# Varying a minibinder against a Bacillota DUF2087 domain-containing protein

Target sequence: MSTTELYFEIEKFQDSEGRLTLFPAKRRNKIISLFYLATKFEADVIYTEKQINEIIEANHTFQDKWLLRRELINLGLLCRLTDGSEYWLSKEPPLIENLLL

Starting binder, 77 residues: ESIAEELKEAVESFLSSKDASYESLSERLKDIIKSLNGSDDEEARREARAALFGLQFALAFGDDKLLESVIKKLSKQ

A model of the two together, with the target as the first chain:
């Protein structure tokens, strides 16, 4: 499964700047969109909550950064301390191929 | 210069530099994407965005072997 094919499956949910214009309803599209958002974070960097929110805000248009942040965490792509002081991209993320079976 | 060649050059520069950061590469890739808005070749713009996603995916979740594969695909465009 190629990343090119994955990108084209969610292209219709993006604007010309690559921001998500809605959070897709179907599970497959949700998962691909969340992996796409996760690519906006840098591996091995510790973020504050404000920084996470700013990155998510810059990459979608429907003003629901808390939903997207929660979904990233629930899918296992984003990790945090329980007090919310530190966020980081998971070092052991689920394999997208296994999720899309 | 074509946008695909600009992407290839940016990735090759990143891979040849021991001091290059992902943040620096990401900034350069974002600038290349902004220049796509001036292109009148819609298929080239779509292919460049897909290639950028593949590169960003490899940087976020992959290793050097995945990056080499993405660069190889870019050089064939």
């Amino acid at each position: 499964m190629s990343t090119t094919e994955l990108y084209f499956e969610i292209e219709k949910f993006q604007d010309s700047e690559g921001r998500l214009t809605l959070f897709p309803a179907k599970r497959r599209n949700k998962i691909i969109s969340l992996f796409y958002l996760a690519t906006k974070f840098e591996a091995d960097v510790i973020y504050t909550e404000k920084q996470i929110n700013e990155i998510i805000e810059a990459n979608h248009t429907f003003q629901d950064k808390w939903l997207l942040r929660r979904e990233l965490i629930n899918l296992g792509l984003l990790c945090r301390l329980t007090d919310g002081s530190e966020y980081w991209l998971s070092k052991e993320p689920p394999l997208i191929e296994n999720l899309l079976l | 210069e074509s946008i695909a060649e600009e992407l290839k050059e940016a990735v090759e520069s990143f891979l040849s530099s021991k001091d290059a950061s992902y943040e620096s590469l990401s900034e350069r890739l974002k600038d290349i994407i902004k220049s796509l808005n001036g292109s009148d070749d819609e298929e080239a713009r779509r292919e460049a965005r897909a290639a950028l996603f593949g590169l960003q995916f490899a940087l976020a979740f992959g290793d050097d072997k995945l990056l080499e594969s993405v660069i190889k695909k870019l050089s064939k465009q």

The site on this DUF2087 protein was largely helical. The binder's third helix lay along it, with Arg46 pairing with target Glu11, and Arg49, Ala50 and Phe53 gathered around target Tyr7. Further along, binder Phe57 and Phe61 covered a mostly nonpolar patch around target Phe35. From the second helix, binder Tyr22 and Glu23 reached target Glu42.

All structures and binding effects described here were computed, not measured in a laboratory.

## Mutant 1

The predicted effect of Arg49Val, Ala50His and Lys73Gln on binding was strongly negative. No reliable pose emerged. Binder Ala50 had nestled against target Thr4, Tyr7 and Phe8, where histidine may have been too bulky, and valine lacked the reach of Arg49 across target Tyr7.

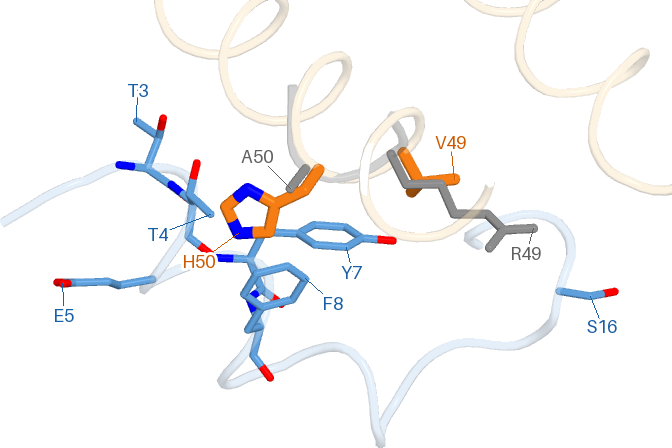
Ala50His and Arg49Val laid onto the earlier pose near target Thr4, Tyr7 and Phe8, with old side chains gray, new ones orange and target residues blue. Throughout, dashed lines are the polar contacts of just the one model drawn; some don't hold up in repeat predictions, and the text doesn't count them.

## Mutant 2

With Ser21Thr, Tyr22Lys, Glu23Arg and Gln56Leu in place, predicted binding fell sharply. The binder could not be placed with confidence. Its Tyr22 had hydrogen-bonded to target Glu42 and the backbone of target Thr39, on which binder Gln56 also rested. Disturbing both neighbours of that threonine may have been too much.

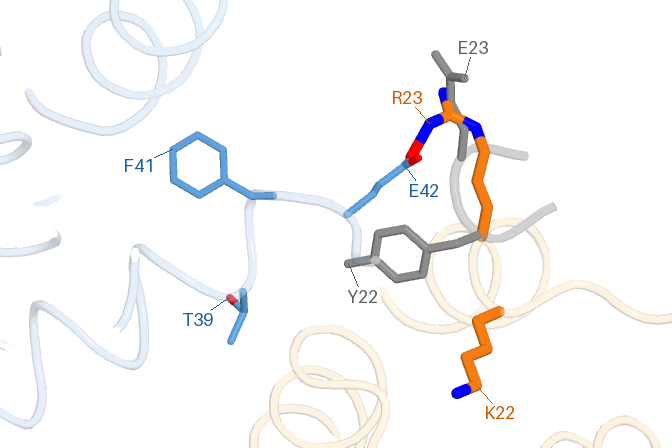
Glu23Arg and Tyr22Lys near target Thr39, Phe41 and Glu42.

## Mutant 3

The Gly62Asn variant was predicted to gain affinity, and became the baseline. The binder's loop glycine had made no steady contact, and asparagine only grazed target Ala43. Elsewhere, binder Leu66 settled against target Thr3, while binder Tyr22 stopped packing on target Glu42. These small shifts did not clearly explain the gain.

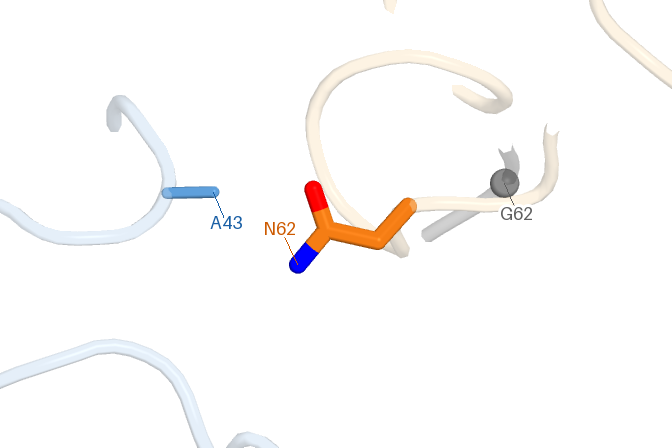
Gly62Asn beside target Ala43.

## Mutant 4

Introduced together, Arg46Tyr, Phe53Leu and Gln56Ser severely impaired modelled binding, leaving no dependable pose. Tyrosine could not replace the salt bridge from binder Arg46 to target Glu11. Leucine also offered less surface than the binder's Phe53 ring, which had spanned target Thr3, Tyr7, Tyr36 and Thr39.

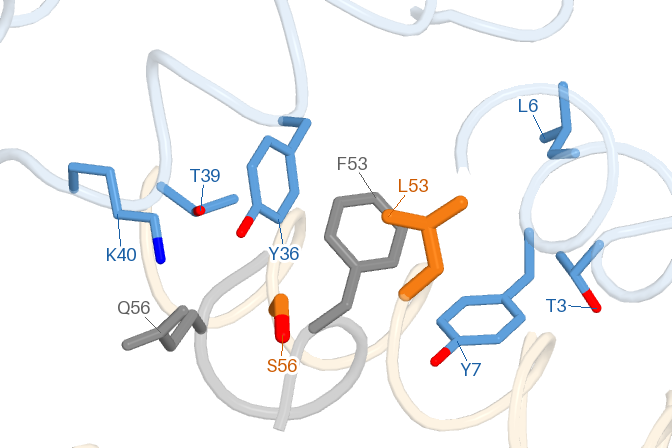
Phe53Leu and Gln56Ser near target Tyr7, Tyr36 and Thr39.

## Mutant 5

Note on Leu59Pro: predicted affinity weakened greatly, and the pose became uncertain. Binder Leu59 had only brushed target Ala43, so little direct contact was at stake. Proline lacks the backbone NH that a helix needs, and probably distorted the main binding helix.

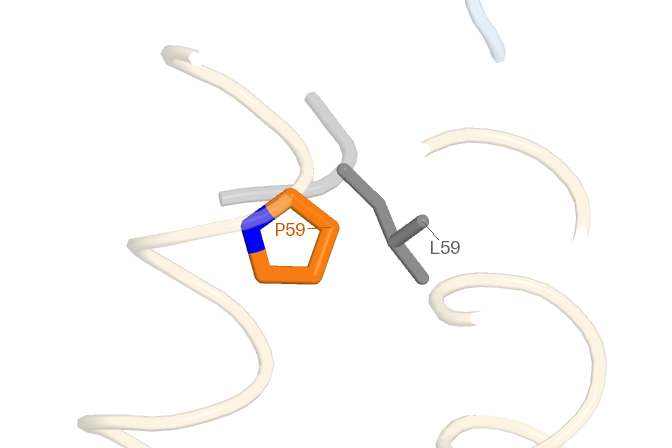
Leu59Pro, with no target residue close enough to be drawn.

## Mutant 6

The computed effect of Leu36Ala, Gly54Glu and Val70Leu was negative. Binder positions 36 and 70 made no steady target contact before or after. The new Glu54 packed on target Thr3, but binder Leu66 lost that same partner, and binder Arg49 lost a hydrogen bond to the backbone of target Ser16. The glutamate may have crowded a close approach that glycine allowed.

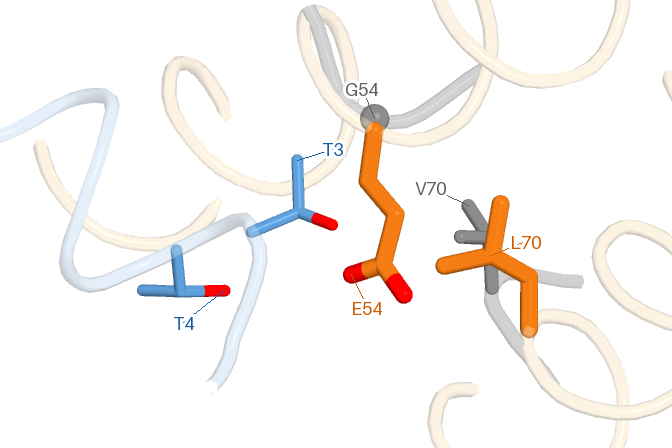
Gly54Glu and Val70Leu near target Thr3 and Thr4.

## Mutant 7

With Arg49Met, Gln56Val, Phe61Trp and Lys73Tyr in place, predicted binding dropped steeply. No convincing complex formed. Binder Phe61 had fitted among target Phe35, Ala38, Leu77 and Pro93, where tryptophan may have been too large. Methionine also could not make Arg49's hydrogen bond to the target backbone.

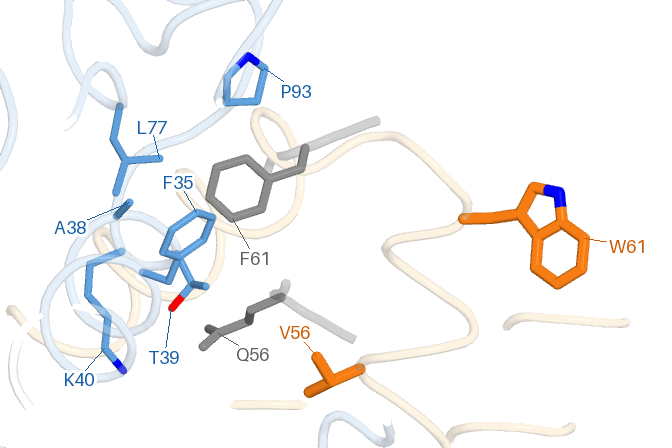
Phe61Trp and Gln56Val laid onto the earlier pose near target Phe35, Ala38, Thr39, Leu77 and Pro93.

## Mutant 8

The variant combining Glu1Gln, Glu23Arg, Leu36Ala and Phe57Leu gained a great deal of predicted affinity and became the baseline. Binder Glu23 had sat near the like-charged target Glu42; arginine packed against it instead, plausibly relieving repulsion. Binder Leu57 kept target Phe35 and Thr39 but gave up target Thr3 and Ile96.

Binder Phe61 traded target Phe35 for Leu89, and binder Arg49 exchanged its bond to target Ser16 for a salt bridge with target Glu11. Binder positions 1 and 36 stayed out of contact. No single change could be credited.

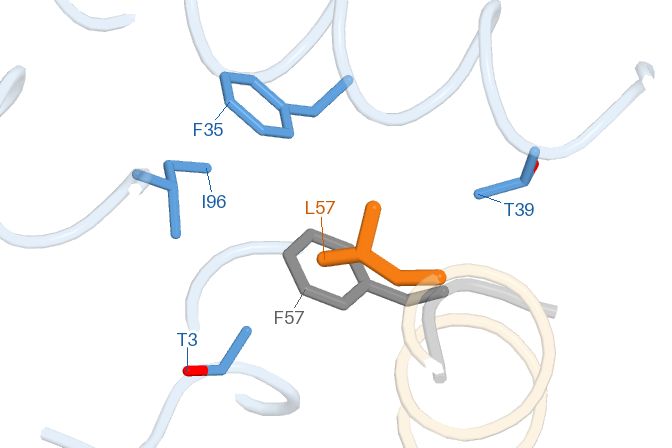
Phe57Leu among target Thr3, Phe35, Thr39 and Ile96.

## Mutant 9

When introduced into this binder, Arg46Val, Ala51Gly, Asn62Gln and Leu66Ile impaired predicted binding. Binder Val46 still touched target Glu11 but no longer target Phe8, and both salt bridges to Glu11 disappeared. Binder Ile66 lost target Thr3. New hydrogen bonds, from binder Gln62 to target Asp44 and binder Arg49 to target Tyr7, apparently did not compensate.

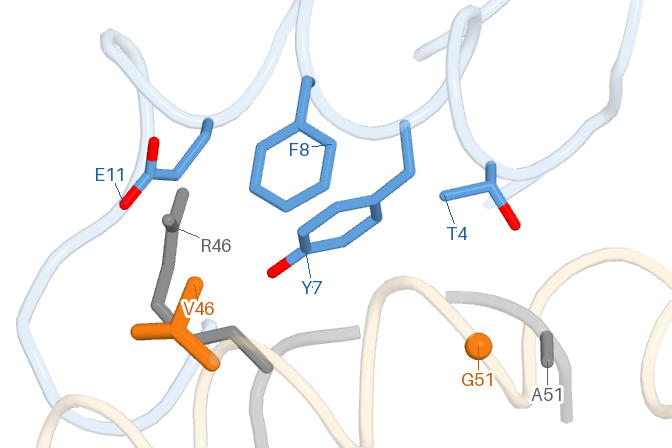
Arg46Val and Ala51Gly near target Thr4, Phe8 and Glu11, with the old binder laid onto the new pose.

## Mutant 10

Note on Phe61Val, Val70Thr and Lys73Tyr: modelled affinity was much weaker. Binder Phe61 had reached target Ala38, Leu77, Leu89 and Pro93; valine kept only the proline, probably leaving the patch underfilled. Binder Lys73 had held a hydrogen bond to target Thr4 and a salt bridge to target Glu5, which tyrosine replaced with packing alone.

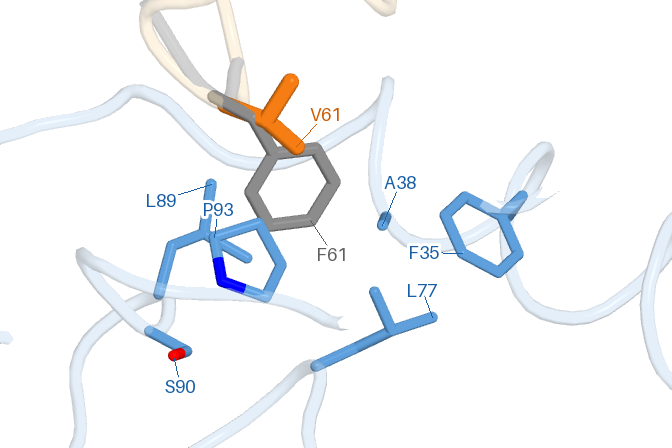
Phe61Val near target Ala38, Leu77, Leu89 and Pro93.

## Mutant 11

The effect of Phe53Val, Gly54Leu and Lys73Asn on predicted binding was heavily negative, with no trustworthy pose. Valine was probably too short to span target Tyr7, Tyr36 and Thr39 as binder Phe53 had. Leucine added bulk close to target Thr4, and asparagine removed the charge that had paired with target Glu5.

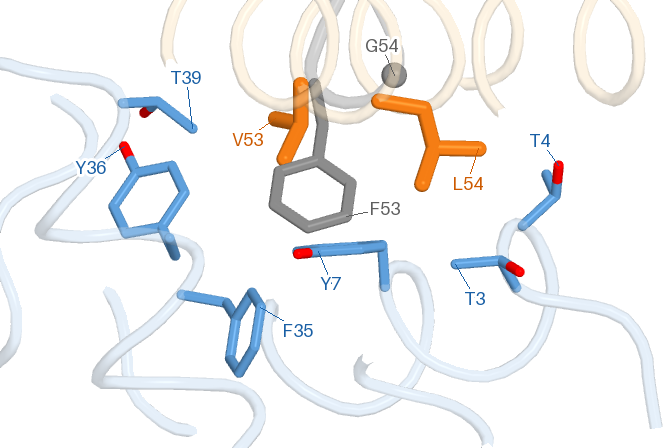
Phe53Val and Gly54Leu near target Thr4, Tyr7, Tyr36 and Thr39.

## Mutant 12

With Arg49Met, Asn62Phe and Lys73Thr in place, computed binding fell a long way. Binder Met49 still packed on target Tyr7 but could not pair with target Glu11, and binder Thr73 lost target Thr4 and Glu5. Binder Phe62 added packing on target Ala43 and Asp44, seemingly a poor exchange for those salt bridges.

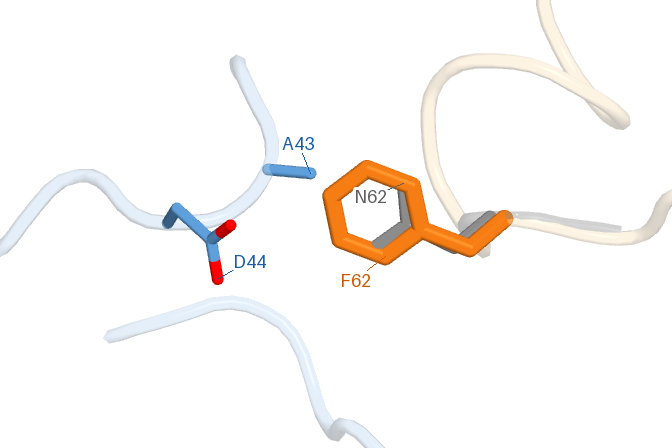
Asn62Phe beside target Ala43 and Asp44.

## Mutant 13

The variant carrying Arg23Leu, Ala50Met, Leu59Val and Ala60Asp lost much of its predicted affinity. It also docked differently. Binder Met50 met target Tyr7 and Tyr36, leaving alanine's seat by target Thr4 and Phe8. Binder Leu23 lost target Glu42, and binder Asp60 left the mostly nonpolar area around target Ala38 and Leu89. Bulk at position 50 or charge at 60 could have forced the move.

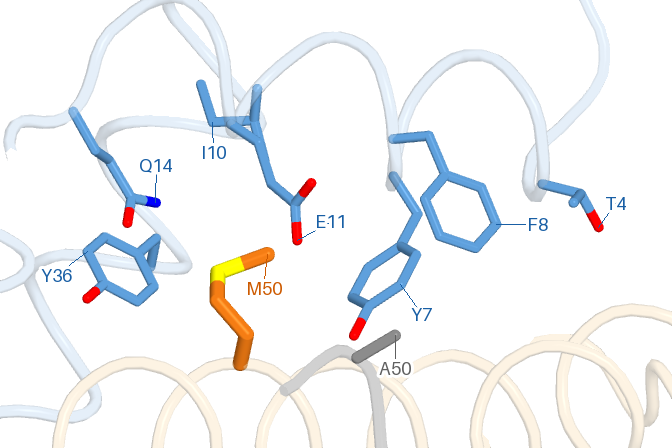
Ala50Met near target Thr4, Tyr7, Phe8 and Tyr36.

## Mutant 14

Together, Arg46Asp, Leu59Phe and Val70Tyr badly impaired predicted binding. The binder found no well-defined position. Aspartate put a negative charge where binder Arg46 had paired with target Glu11, making repulsion a likely contributor. The two new rings replaced residues that had scarcely met the target.

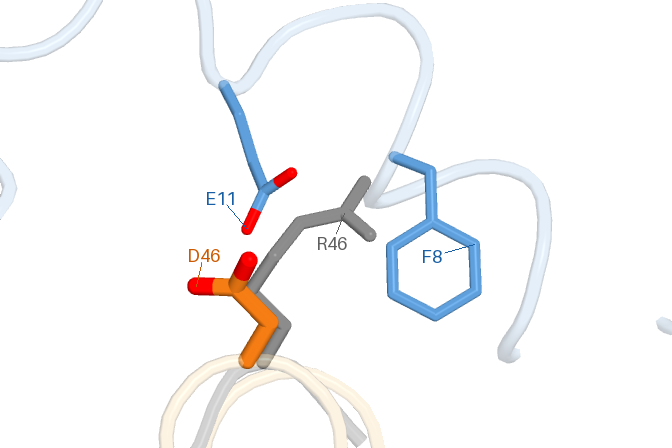
Arg46Asp laid onto the earlier pose beside target Phe8 and Glu11.

## Mutant 15

Note on Arg46Gln, Ala51Ser and Phe53Arg: expected affinity weakened markedly. No pose was credible. Glutamine removed a positive partner for target Glu11, while arginine put a flexible, charged chain where the binder's ring had packed between target Tyr7 and Tyr36. Either could have undermined the interface.

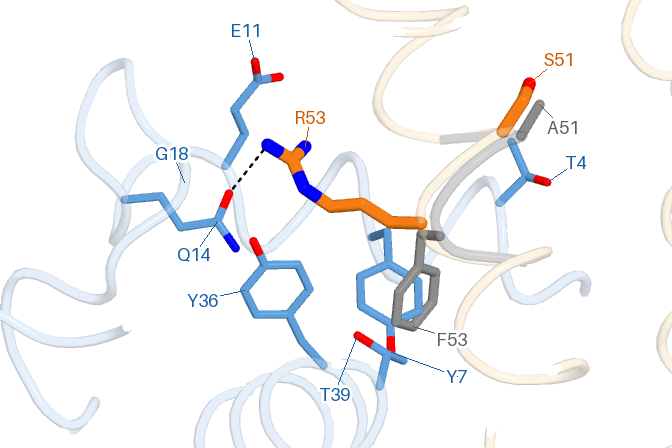
Phe53Arg and Ala51Ser near target Thr4, Tyr7, Tyr36 and Thr39.

## Mutant 16

The predicted effect of Ser21Thr, Tyr22Lys and Asn37Arg was positive, and this mutant became the baseline. None of the replaced residues had a steady target contact by this stage. Binder Lys22 now lightly touched target Asp44, and binder Arg37 skimmed target Ser16 and Glu17. Added positive charge near acidic residues may have helped. The first two changes had also appeared in mutant 2, with different companions and while Tyr22 still bonded to the target.

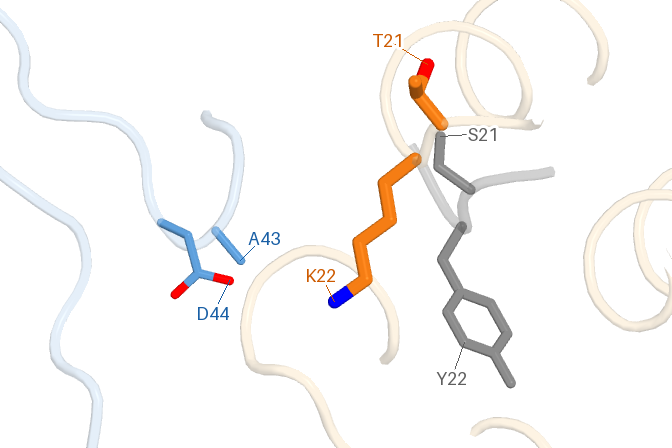
Tyr22Lys and Ser21Thr near target Ala43 and Asp44, with the old binder laid onto the new pose.

## Mutant 17

With Arg37Asn, Asn62Gly and Ile71Val in place, modelled binding fell. Binder Asn62 had been hydrogen-bonding to target Asp44, which glycine could not do, and binder Asn37 did not reach target Glu17. Binder Glu47, Leu66 and Lys73 also lost contacts with target Phe8, Thr3 and Thr4, respectively. The result agreed with the earlier preference for asparagine at position 62.

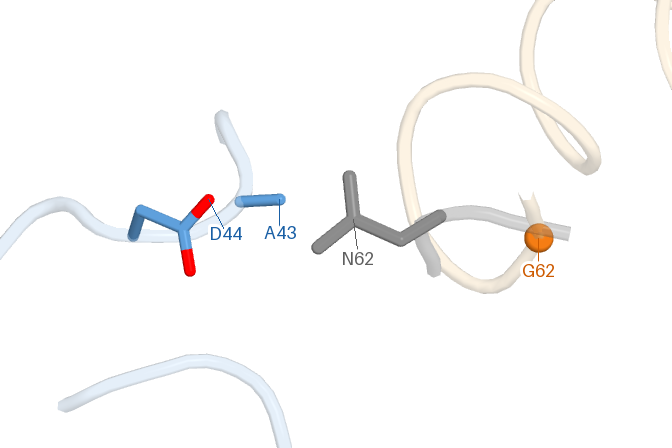
Asn62Gly beside target Ala43 and Asp44.

## Mutant 18

The variant with Arg46Lys, Arg49Phe, Ala60Leu and Leu66Arg was predicted to lose affinity substantially. Binder Lys46 kept the salt bridge to target Glu11 but lost target Phe8; binder Phe49 kept only target Tyr7. Binder Leu60 packed on target Thr39, Ala43 and Leu89, perhaps displacing binder Phe61, which lost target Ala38 and Leu89. New salt bridges, including binder Arg66 to target Glu97, did not make up the difference.

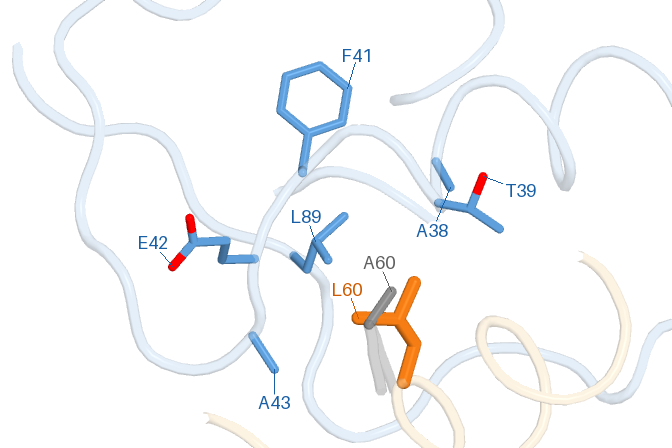
Ala60Leu among target Ala38, Thr39, Ala43 and Leu89.

## Mutant 19

Introduced alone, Arg49Gly greatly impaired predicted binding. Arginine had both packed on target Tyr7 and paired with target Glu11; glycine merely grazed the tyrosine and may also have loosened the helix. Binder Arg23, Glu47 and Leu66 lost their packing too, despite a new salt bridge from binder Lys30 to target Glu42.

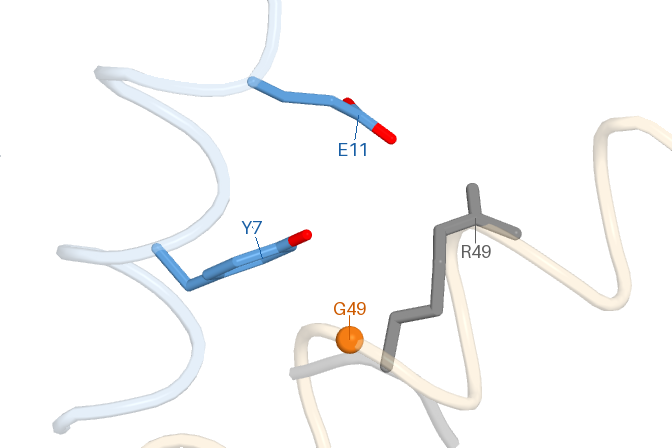
Arg49Gly beside target Tyr7 and Glu11.

## The resulting design

Mutant 16 was the best overall, with a confidently modelled interface and far better predicted binding than the start. It carried Glu1Gln, Ser21Thr, Tyr22Lys, Glu23Arg, Leu36Ala, Asn37Arg, Phe57Leu and Gly62Asn.

Final sequence: QSIAEELKEAVESFLSSKDATKRSLSERLKDIIKSARGSDDEEARREARAALFGLQLALAFNDDKLLESVIKKLSKQ

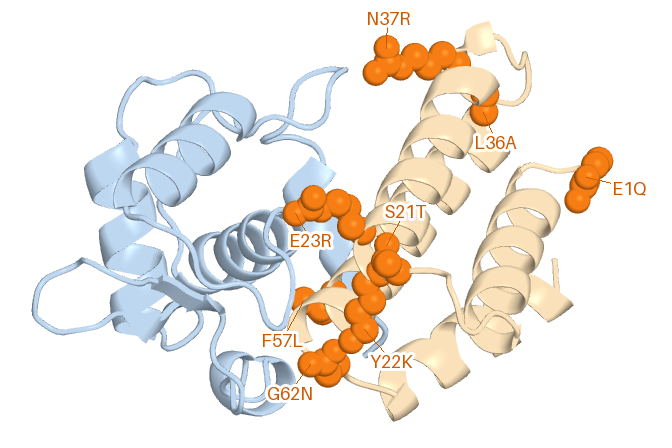
The whole final complex, with the target pale blue, the binder pale orange and side chains that differ from the start as orange spheres.

## What this target wants

The predictions favored arginines at binder positions 46 and 49, both pairing with target Glu11 while packing on target Phe8 and Tyr7, respectively. They favored phenylalanine at 53 against target Tyr7 and Tyr36, leucine at 57 against target Phe35 and Thr39, and phenylalanine at 61 against target Ala38, Leu77, Leu89 and Pro93.

At the edges, the preferred binder had Arg23 pairing with target Glu42, Asn62 bonding to target Asp44, Leu66 on target Thr3 and Lys73 bonding to target Thr4. Only the preferences at 49, 59 and 62 were tested by single changes; the rest were inferred from combinations.

The predictions argued against enlarging the binder's small Ala50, Gly54 and Ala60, replacing its rings at 53 and 61, putting proline in its binding helix, or facing target Glu11 and Glu42 with acidic side chains.